A tryptophan stood out at the binding site of this zinc finger GRF-type domain-containing protein from Camelineae, its large ring forming part of a hydrophobic surface built from helix, strand and loop residues.

Target sequence: MMAQRSLLGGDSRVDEKTASEGNEELDRMEIRMRMRYGENRRRDKGVPIACDCSAAVLVATSRDPNTRGKLYFSCPYEISDGPGRGCGFMRWWTVALCDEFEKIKEEKNEMKQDLDAAKKRIEAQEEKIFLMEEKFEALQKKYQSLNKYL

The starting design, a 72-residue minibinder with three helices: SEEEFERFADPVEEAFERLRRRQRGGGGRTPEELAENRRAAIEFRDALREFAENVDDSSESALDALPARFYR

Predicted complex (target, then binder):
């Protein structure tokens, strides 16, 4: 949780390039871990559109010394108004990204299962059609053979 | 492929920057500004989903390259 903690005296204009480069690597590592180990699935997760106040989320950069420079989605009023913290909604962008990808992965798996089931039904119907065609062909030959004696 | 990654990653980066620009403007207070903020957030989510749907399953390496676009 961020934004609530005061940055004492040393509110830093630290080299933002260096912090950004460090955060990029940390985020890359976190994404790898989440994708590799299959984090617990959350029901209502992903990239947020609105906070609990129903206001559209904004992207902000953390000023907390422990997470300086990390990107997160937040209630707009918490960012712009300070004391009026809005609803307190916050989600790290890495968490949101990985959750959205997991949701898509689940959607793809469900579609694959549906496709496989449909393919099996089609194959069964094709087999039935093939057998019916064989029977029809045999009946036609029989009819043609009988026509010779009539 | 690298062309396929760029093709789908570029819209993600563009939508993300558009969303960040709205934060710098204070988010706005008029109904039109609030609606535009919501539209920008939706565009970002949709671009990200499009990227995830079209960039291949070996996407761990592709996902490794995506953070660089957010941290410029």
């Amino acid at each position: 949780m961020m934004a609530q903690r005061s940055l004492l005296g040393g509110d830093s204009r630290v080299d933002e390039k260096t912090a950004s480069e460090g955060n990029e690597e940390l985020d890359r590592m976190e994404i790898r871990m989440r994708m590799r180990y299959g984090e617990n699935r959350r029901r209502d997760k992903g990239v947020p559109i609105a906070c609990d106040c129903s206001a559209a989320v904004l992207v902000a950069t953390s000023r907390d010394p422990n997470t300086r420079g990390k990107l997160y989605f937040s209630c707009p009023y918490e960012i712009s108004d300070g004391p009026g913290r809005g609803c307190g909604f916050m989600r790290w962008w890495t968490v949101a990204l990985c959750d959205e990808f997991e949701k898509i992965k689940e959607e793809k798996n469900e579609m694959k299962q549906d496709l496989d089931a449909a393919k099996k039904r089609i194959e069964a119907q094709e087999e039935k059609i093939f057998l019916m065609e064989e029977k029809f062909e045999a009946l036609q030959k029989k009819y043609q053979s009988l026509n010779k004696y009539l | 492929s690298e062309e396929e990654f760029e093709r789908f990653a570029d819209p993600v980066e563009e939508a993300f920057e558009r969303l960040r620009r709205r934060q710098r403007g204070g988010g706005g207070r008029t109904p039109e500004e609030l609606a535009e903020n919501r539209r920008a957030a939706i565009e970002f989510r949709d671009a990200l989903r499009e990227f995830a749907e079209n960039v291949d399953d070996s996407s761990e390496s592709a996902l490794d390259a995506l953070p660089a676009r957010f941290y410029r």

All structures and changes in binding were predicted by computer, and none was measured experimentally. Each design added mutations to the reference, meaning the best binder up to that point. Initially, binder helix 1 lay against target L58, V59 and L71, helix 2 ran from target I49 to F101 and I104, and helix 3 reached target R28 and W93.

## Design 1

D64E/A68D left the modelled interaction about the same, and the reference was kept. In helix 3, D64 had touched target R28 and formed a salt bridge with target R32, whereas neither new residue held a steady contact. That charge pair therefore seemed dispensable, although new hydrogen bonds elsewhere may have compensated.

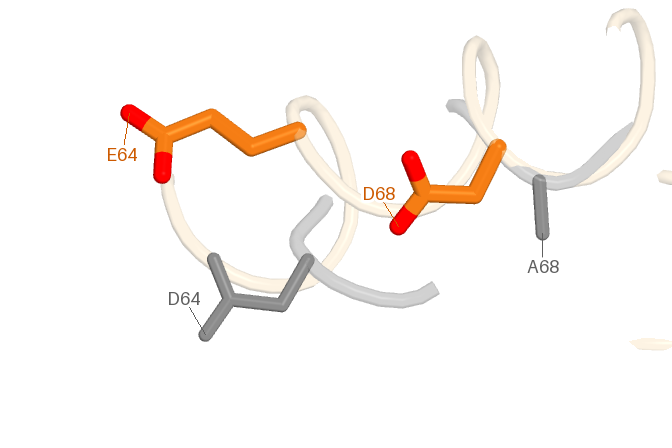
D64E/A68D, with old side chains in gray overlaid on the new pose and new ones in orange; target residues, otherwise blue, were too distant to draw. Only one of the repeated predictions is pictured each time, with dashes for its possible hydrogen bonds; the text counts only contacts that most of the models share.

## Design 2

N37M/F44I was computed to be unfavorable and was dropped. In helix 2, F44 had rested against target V47 and F73. The binder now adopted a different pose, with I44 on target L97 and M37 on target L71 and W93. Either losing the ring or adding a hydrophobic methionine could have driven the rearrangement.

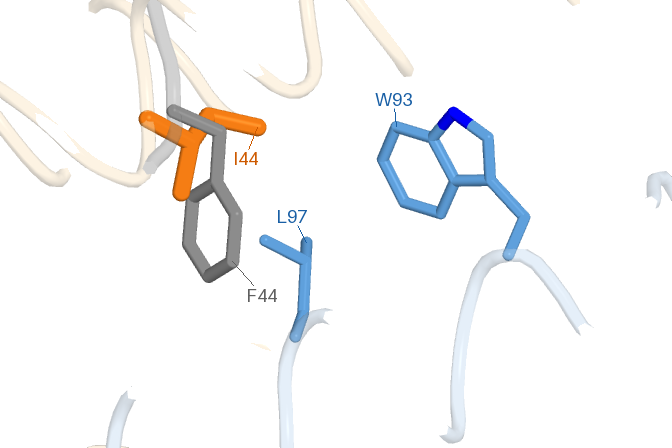
F44I with target W93 and L97, the old binder overlaid on the new pose.

## Design 3

L19F/A41L tied with the reference by the score and was not retained. Both side chains grew without finding new partners: position 19 in helix 1 stayed on target V59, and position 41 in helix 2 on target I49. Nearby, binder F44 lost contact with target F73.

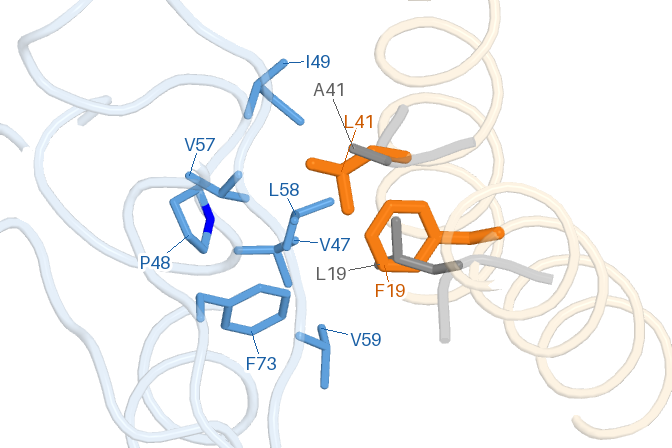
L19F/A41L with target I49, V57, V59 and F73.

## Design 4

With F16M/R38D, the modelled interaction got weaker, so both were discarded. Position 16 in helix 1 exchanged target V59 and L71 for W93. In helix 2, position 38 traded a hydrogen bond to the target S54 backbone for a salt bridge with target R41. The pose shifted and brought binder R45 near target R43, where repulsion may have contributed to the loss.

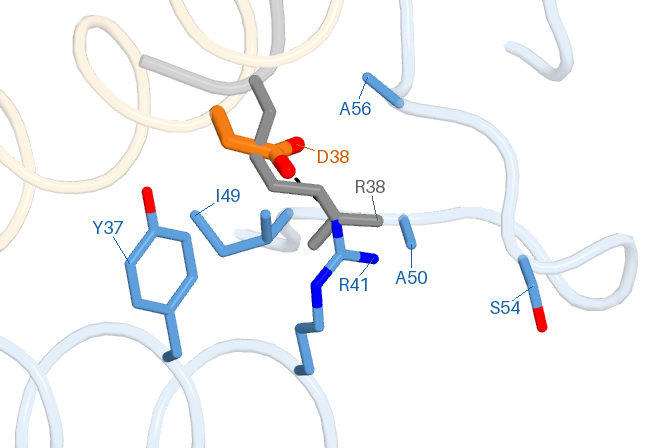
R38D with target R41, I49, S54 and A56.

## Design 5

G27P/L34N was expected to be a stronger binder and became the reference. Both original residues had only grazed the target. In the loop after helix 1, P27 settled against target P76, Y77 and S80, while N34 in helix 2 hydrogen-bonded to the backbone of target S54 and A56. Proline may have steadied the binder loop, and an amide suits exposed backbone, but their contributions were not separated.

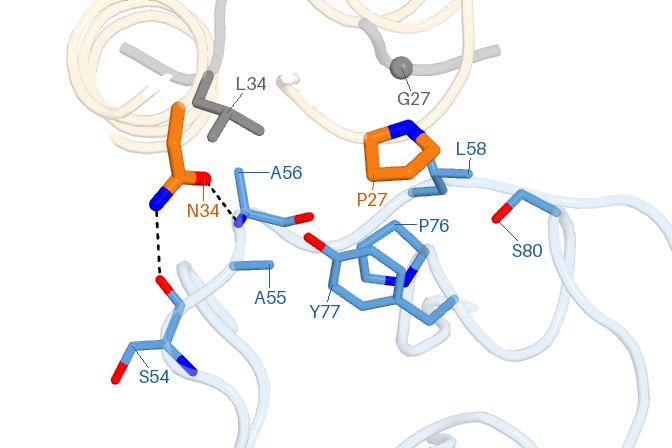
G27P/L34N with target S54, A56, P76, Y77 and S80.

## Design 6

L19W made no appreciable difference to predicted binding and was set aside. Leucine had only brushed target V59, whereas tryptophan covered target V57, V59 and F73. Losses elsewhere, including the hydrogen bond from binder Q23 to the target V57 backbone, may have offset the extra packing.

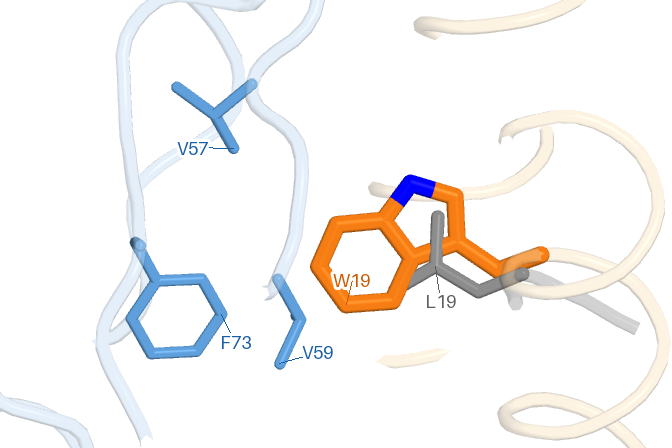
L19W with target V57, V59 and F73.

## Design 7

E60R was computed to be neutral, leaving the reference unchanged. This helix 3 glutamate had no stable partner, and arginine only just reached target T94 and C98. The position was probably too peripheral for its charge to matter.

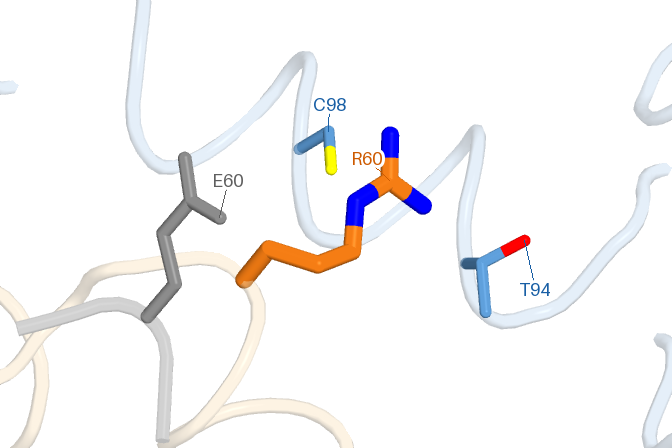
E60R with target T94 and C98, the old binder overlaid on the new pose.

## Design 8

P27F/R45S was inferior by the score and was rejected. Phenylalanine kept target S80 but left P76 and Y77 for L58 and I79. In helix 2, the short serine lost most of R45's packing against target V47, I49 and E100, and binder R49 lost its salt bridge to target E100. Thinner coverage there was a plausible cause, though the loop mutation could also have hurt.

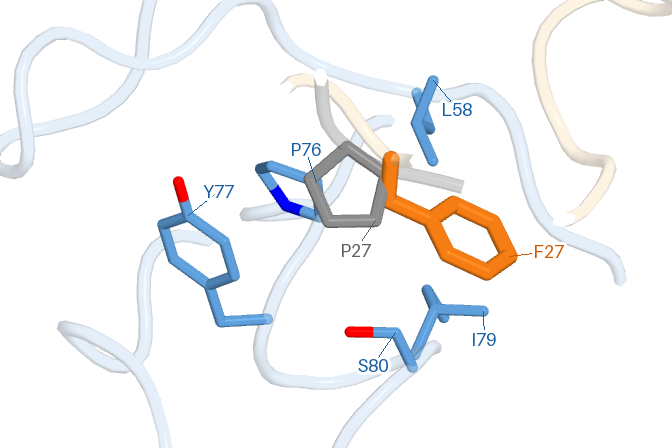
P27F with target L58, P76, Y77, I79 and S80.

## Design 9

The modelled interaction got stronger with A41L/Y71F, and both were carried forward. Where alanine had reached only target I49, leucine also met A56, V57 and F73, apparently filling a hydrophobic hollow. At the end of helix 3, position 71 lost its hydroxyl and moved from target L71 to W93. A41L had made neither these extra contacts nor a gain in design 3, so any benefit from it probably depended on the surrounding sequence.

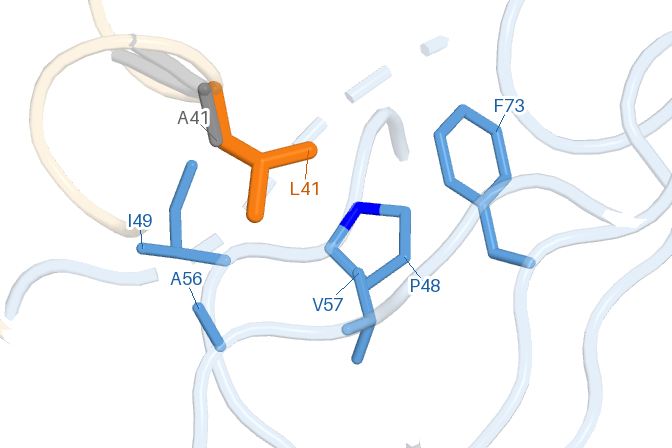
A41L with target P48, I49, A56, V57 and F73.

## Design 10

P27G/E60D was expected to bind about as well as the reference, which stayed in place. Glycine gave up the packing against target P76, Y77 and S80, and position 60 remained unengaged. Binder R20 and Q23 regained contacts with target V59 and V57, respectively, perhaps making up for the proline.

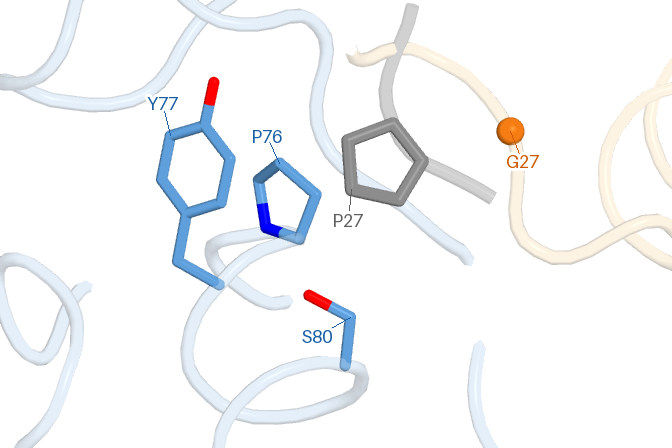
P27G with target P76, Y77 and S80.

## Design 11

By the score, R38N/A68F was level with the reference and was not adopted. Asparagine still touched target I49 but lost arginine's contacts with target A56 and the S54 backbone, suggesting these were not essential. Like alanine before it, F68 found no lasting partner.

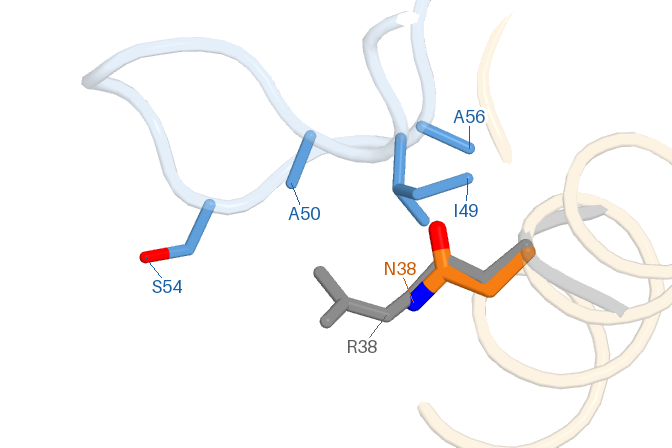
R38N with target I49, A50, S54 and A56.

## Design 12

P67N was computed to be favorable and gave the next reference. Proline had no steady target contact by this stage, while asparagine hydrogen-bonded to target W93. The gain belonged to this single mutation and could reflect the new bond, a more regular helix 3 without proline, or both.

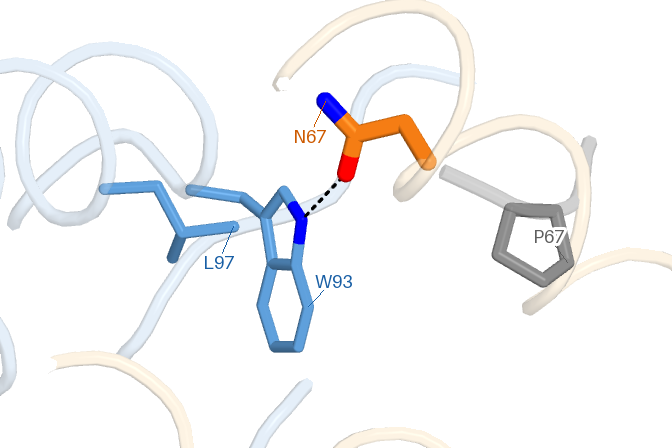
P67N with target W93 and L97, the old binder overlaid on the new pose.

## Design 13

E53L neither strengthened nor weakened the modelled interaction, so E53 remained. Leucine removed a like-charge pairing between helix 2 and target E107, kept the contact with target I104 and added packing against K108. The contacts did not explain why this brought no gain.

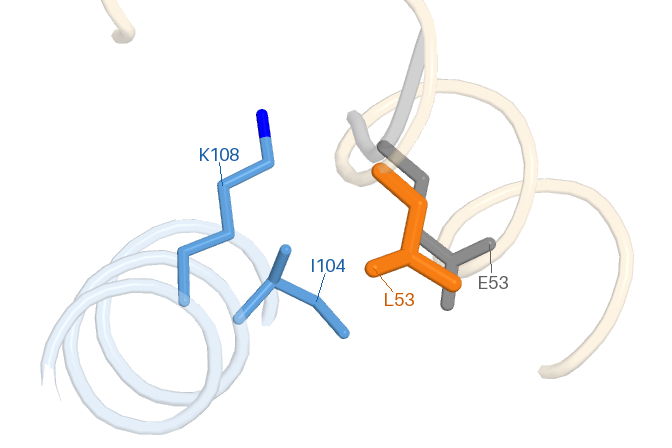
E53L with target I104 and K108.

## Design 14

Predicted binding held steady with R29S/N34D, and the pair was not kept. Loop position 29 had no stable contact before or after. Aspartate retained the hydrogen bond to the target A56 backbone but lost the one to S54, so a partial attachment to this target loop appeared sufficient.

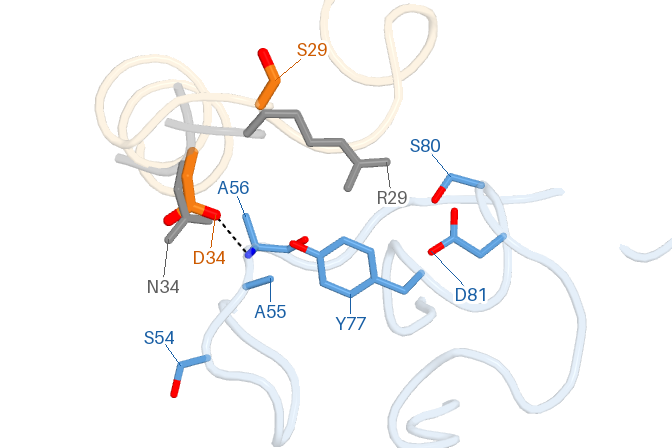
R29S/N34D with target S54, A56, Y77, S80 and D81.

## Design 15

F16V/L63M was computed to have little effect and was passed over. The smaller valine still reached target W93, and methionine in helix 3 matched leucine's contacts with target L97, C98 and F101. Both positions seemed to tolerate another hydrophobic shape.

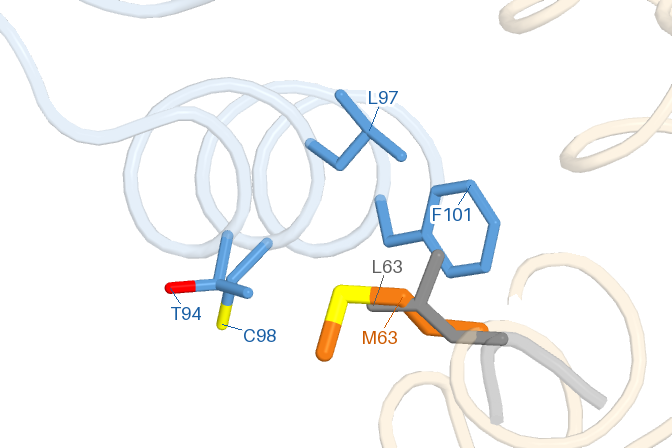
L63M with target T94, L97, C98 and F101.

## Design 16

The reversion F71Y was comparable by the score, and the reference kept F71. Phenylalanine by now lay against target L71; tyrosine preserved that contact, touched target K70 and hydrogen-bonded to the target L71 backbone. This indifference to the hydroxyl hinted that A41L had mattered more in design 9.

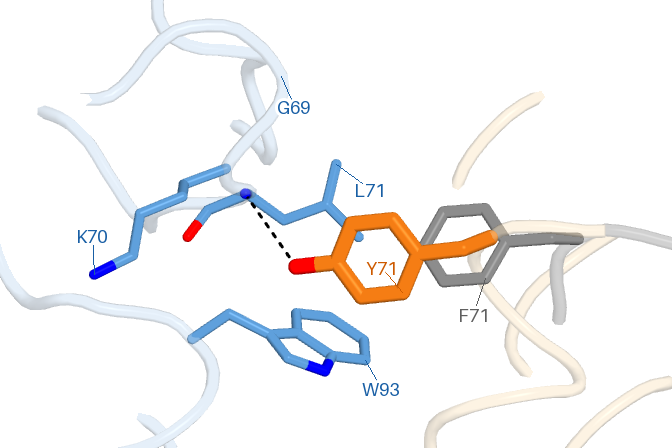
F71Y with target G69, K70, L71 and W93.

## Design 17

S59V was expected to be a similar binder and was not taken forward. Serine in helix 3 had touched target F101, and valine extended this to C98 and E102. Binder D56 also gained a salt bridge with target K108. Why these additions did not help was unclear.

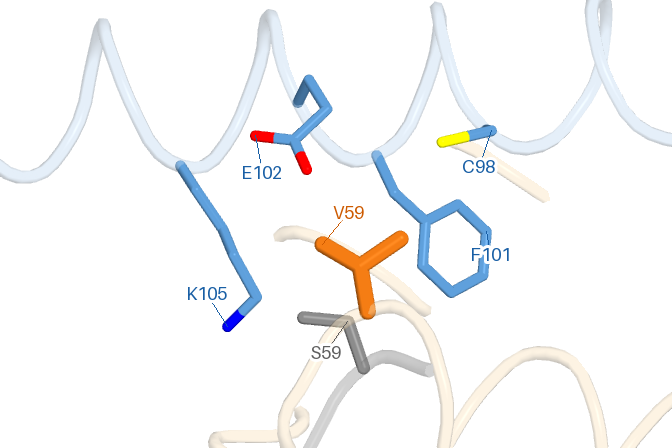
S59V with target C98, F101, E102 and K105.

## Design 18

R38A left the modelled interaction essentially unchanged, and the reference stood. Alanine scarcely reached target I49 and A56 and lost the hydrogen bond to the S54 backbone. Since arginine was dispensable here, the loss in design 4 more likely involved the introduced negative charge or F16M.

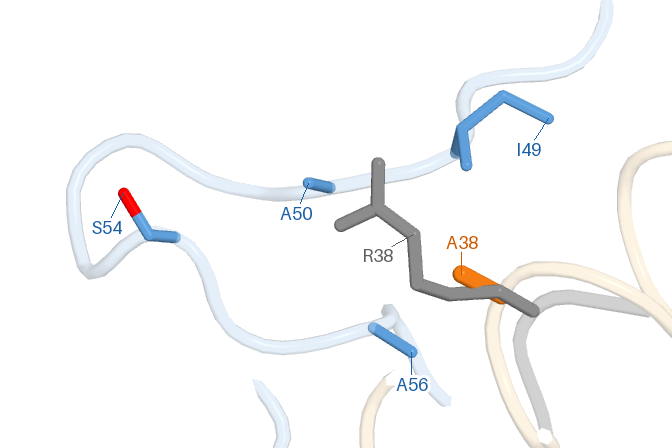
R38A with target I49, A50, S54 and A56.

## What the predictions favored

The best binder was design 12, carrying G27P/L34N/A41L/P67N/Y71F. It was far superior to the start by the score, and its interface was predicted with confidence.

Final sequence: SEEEFERFADPVEEAFERLRRRQRGGPGRTPEENAENRRALIEFRDALREFAENVDDSSESALDALNARFFR

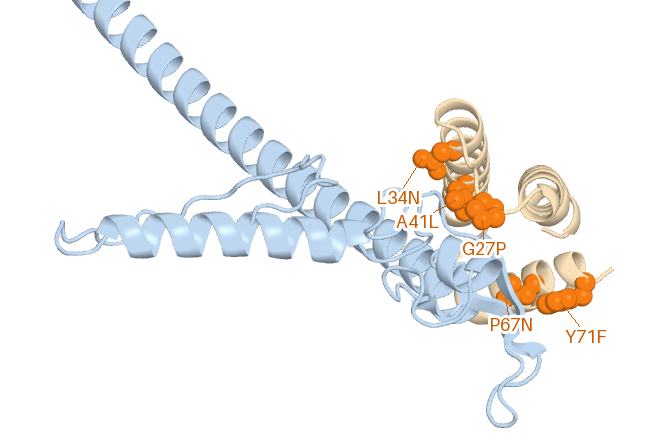
The final complex, with the target pale blue, the binder pale orange and side chains that differed from the start as orange spheres.

The predictions favored a broad hydrophobic face along binder helix 2: leucine at 41 among target I49, A56, V57 and F73, an aromatic F44 against target V47 and W93, and L48, F51 and A52 around target F101. Long arginines at 45 and 49 met target E100. Hydrophobic side chains at binder positions 16 and 70 covered target W93, and leucine or methionine at 63 lay on target L97 and F101.

Small polar side chains suited two sites: asparagine at binder 67 for target W93, the only gain traced to a single mutation, and asparagine or aspartate at 34 for the target A56 backbone. Binder P27, R38 and F71 appeared replaceable, and extra contacts from 19, 53 or 59 brought no predicted benefit. The predictions argued against shrinking binder F44 or R45 and against an acid at 38, although each was tried only alongside another mutation (N37M, P27F and F16M, respectively) that could have been responsible.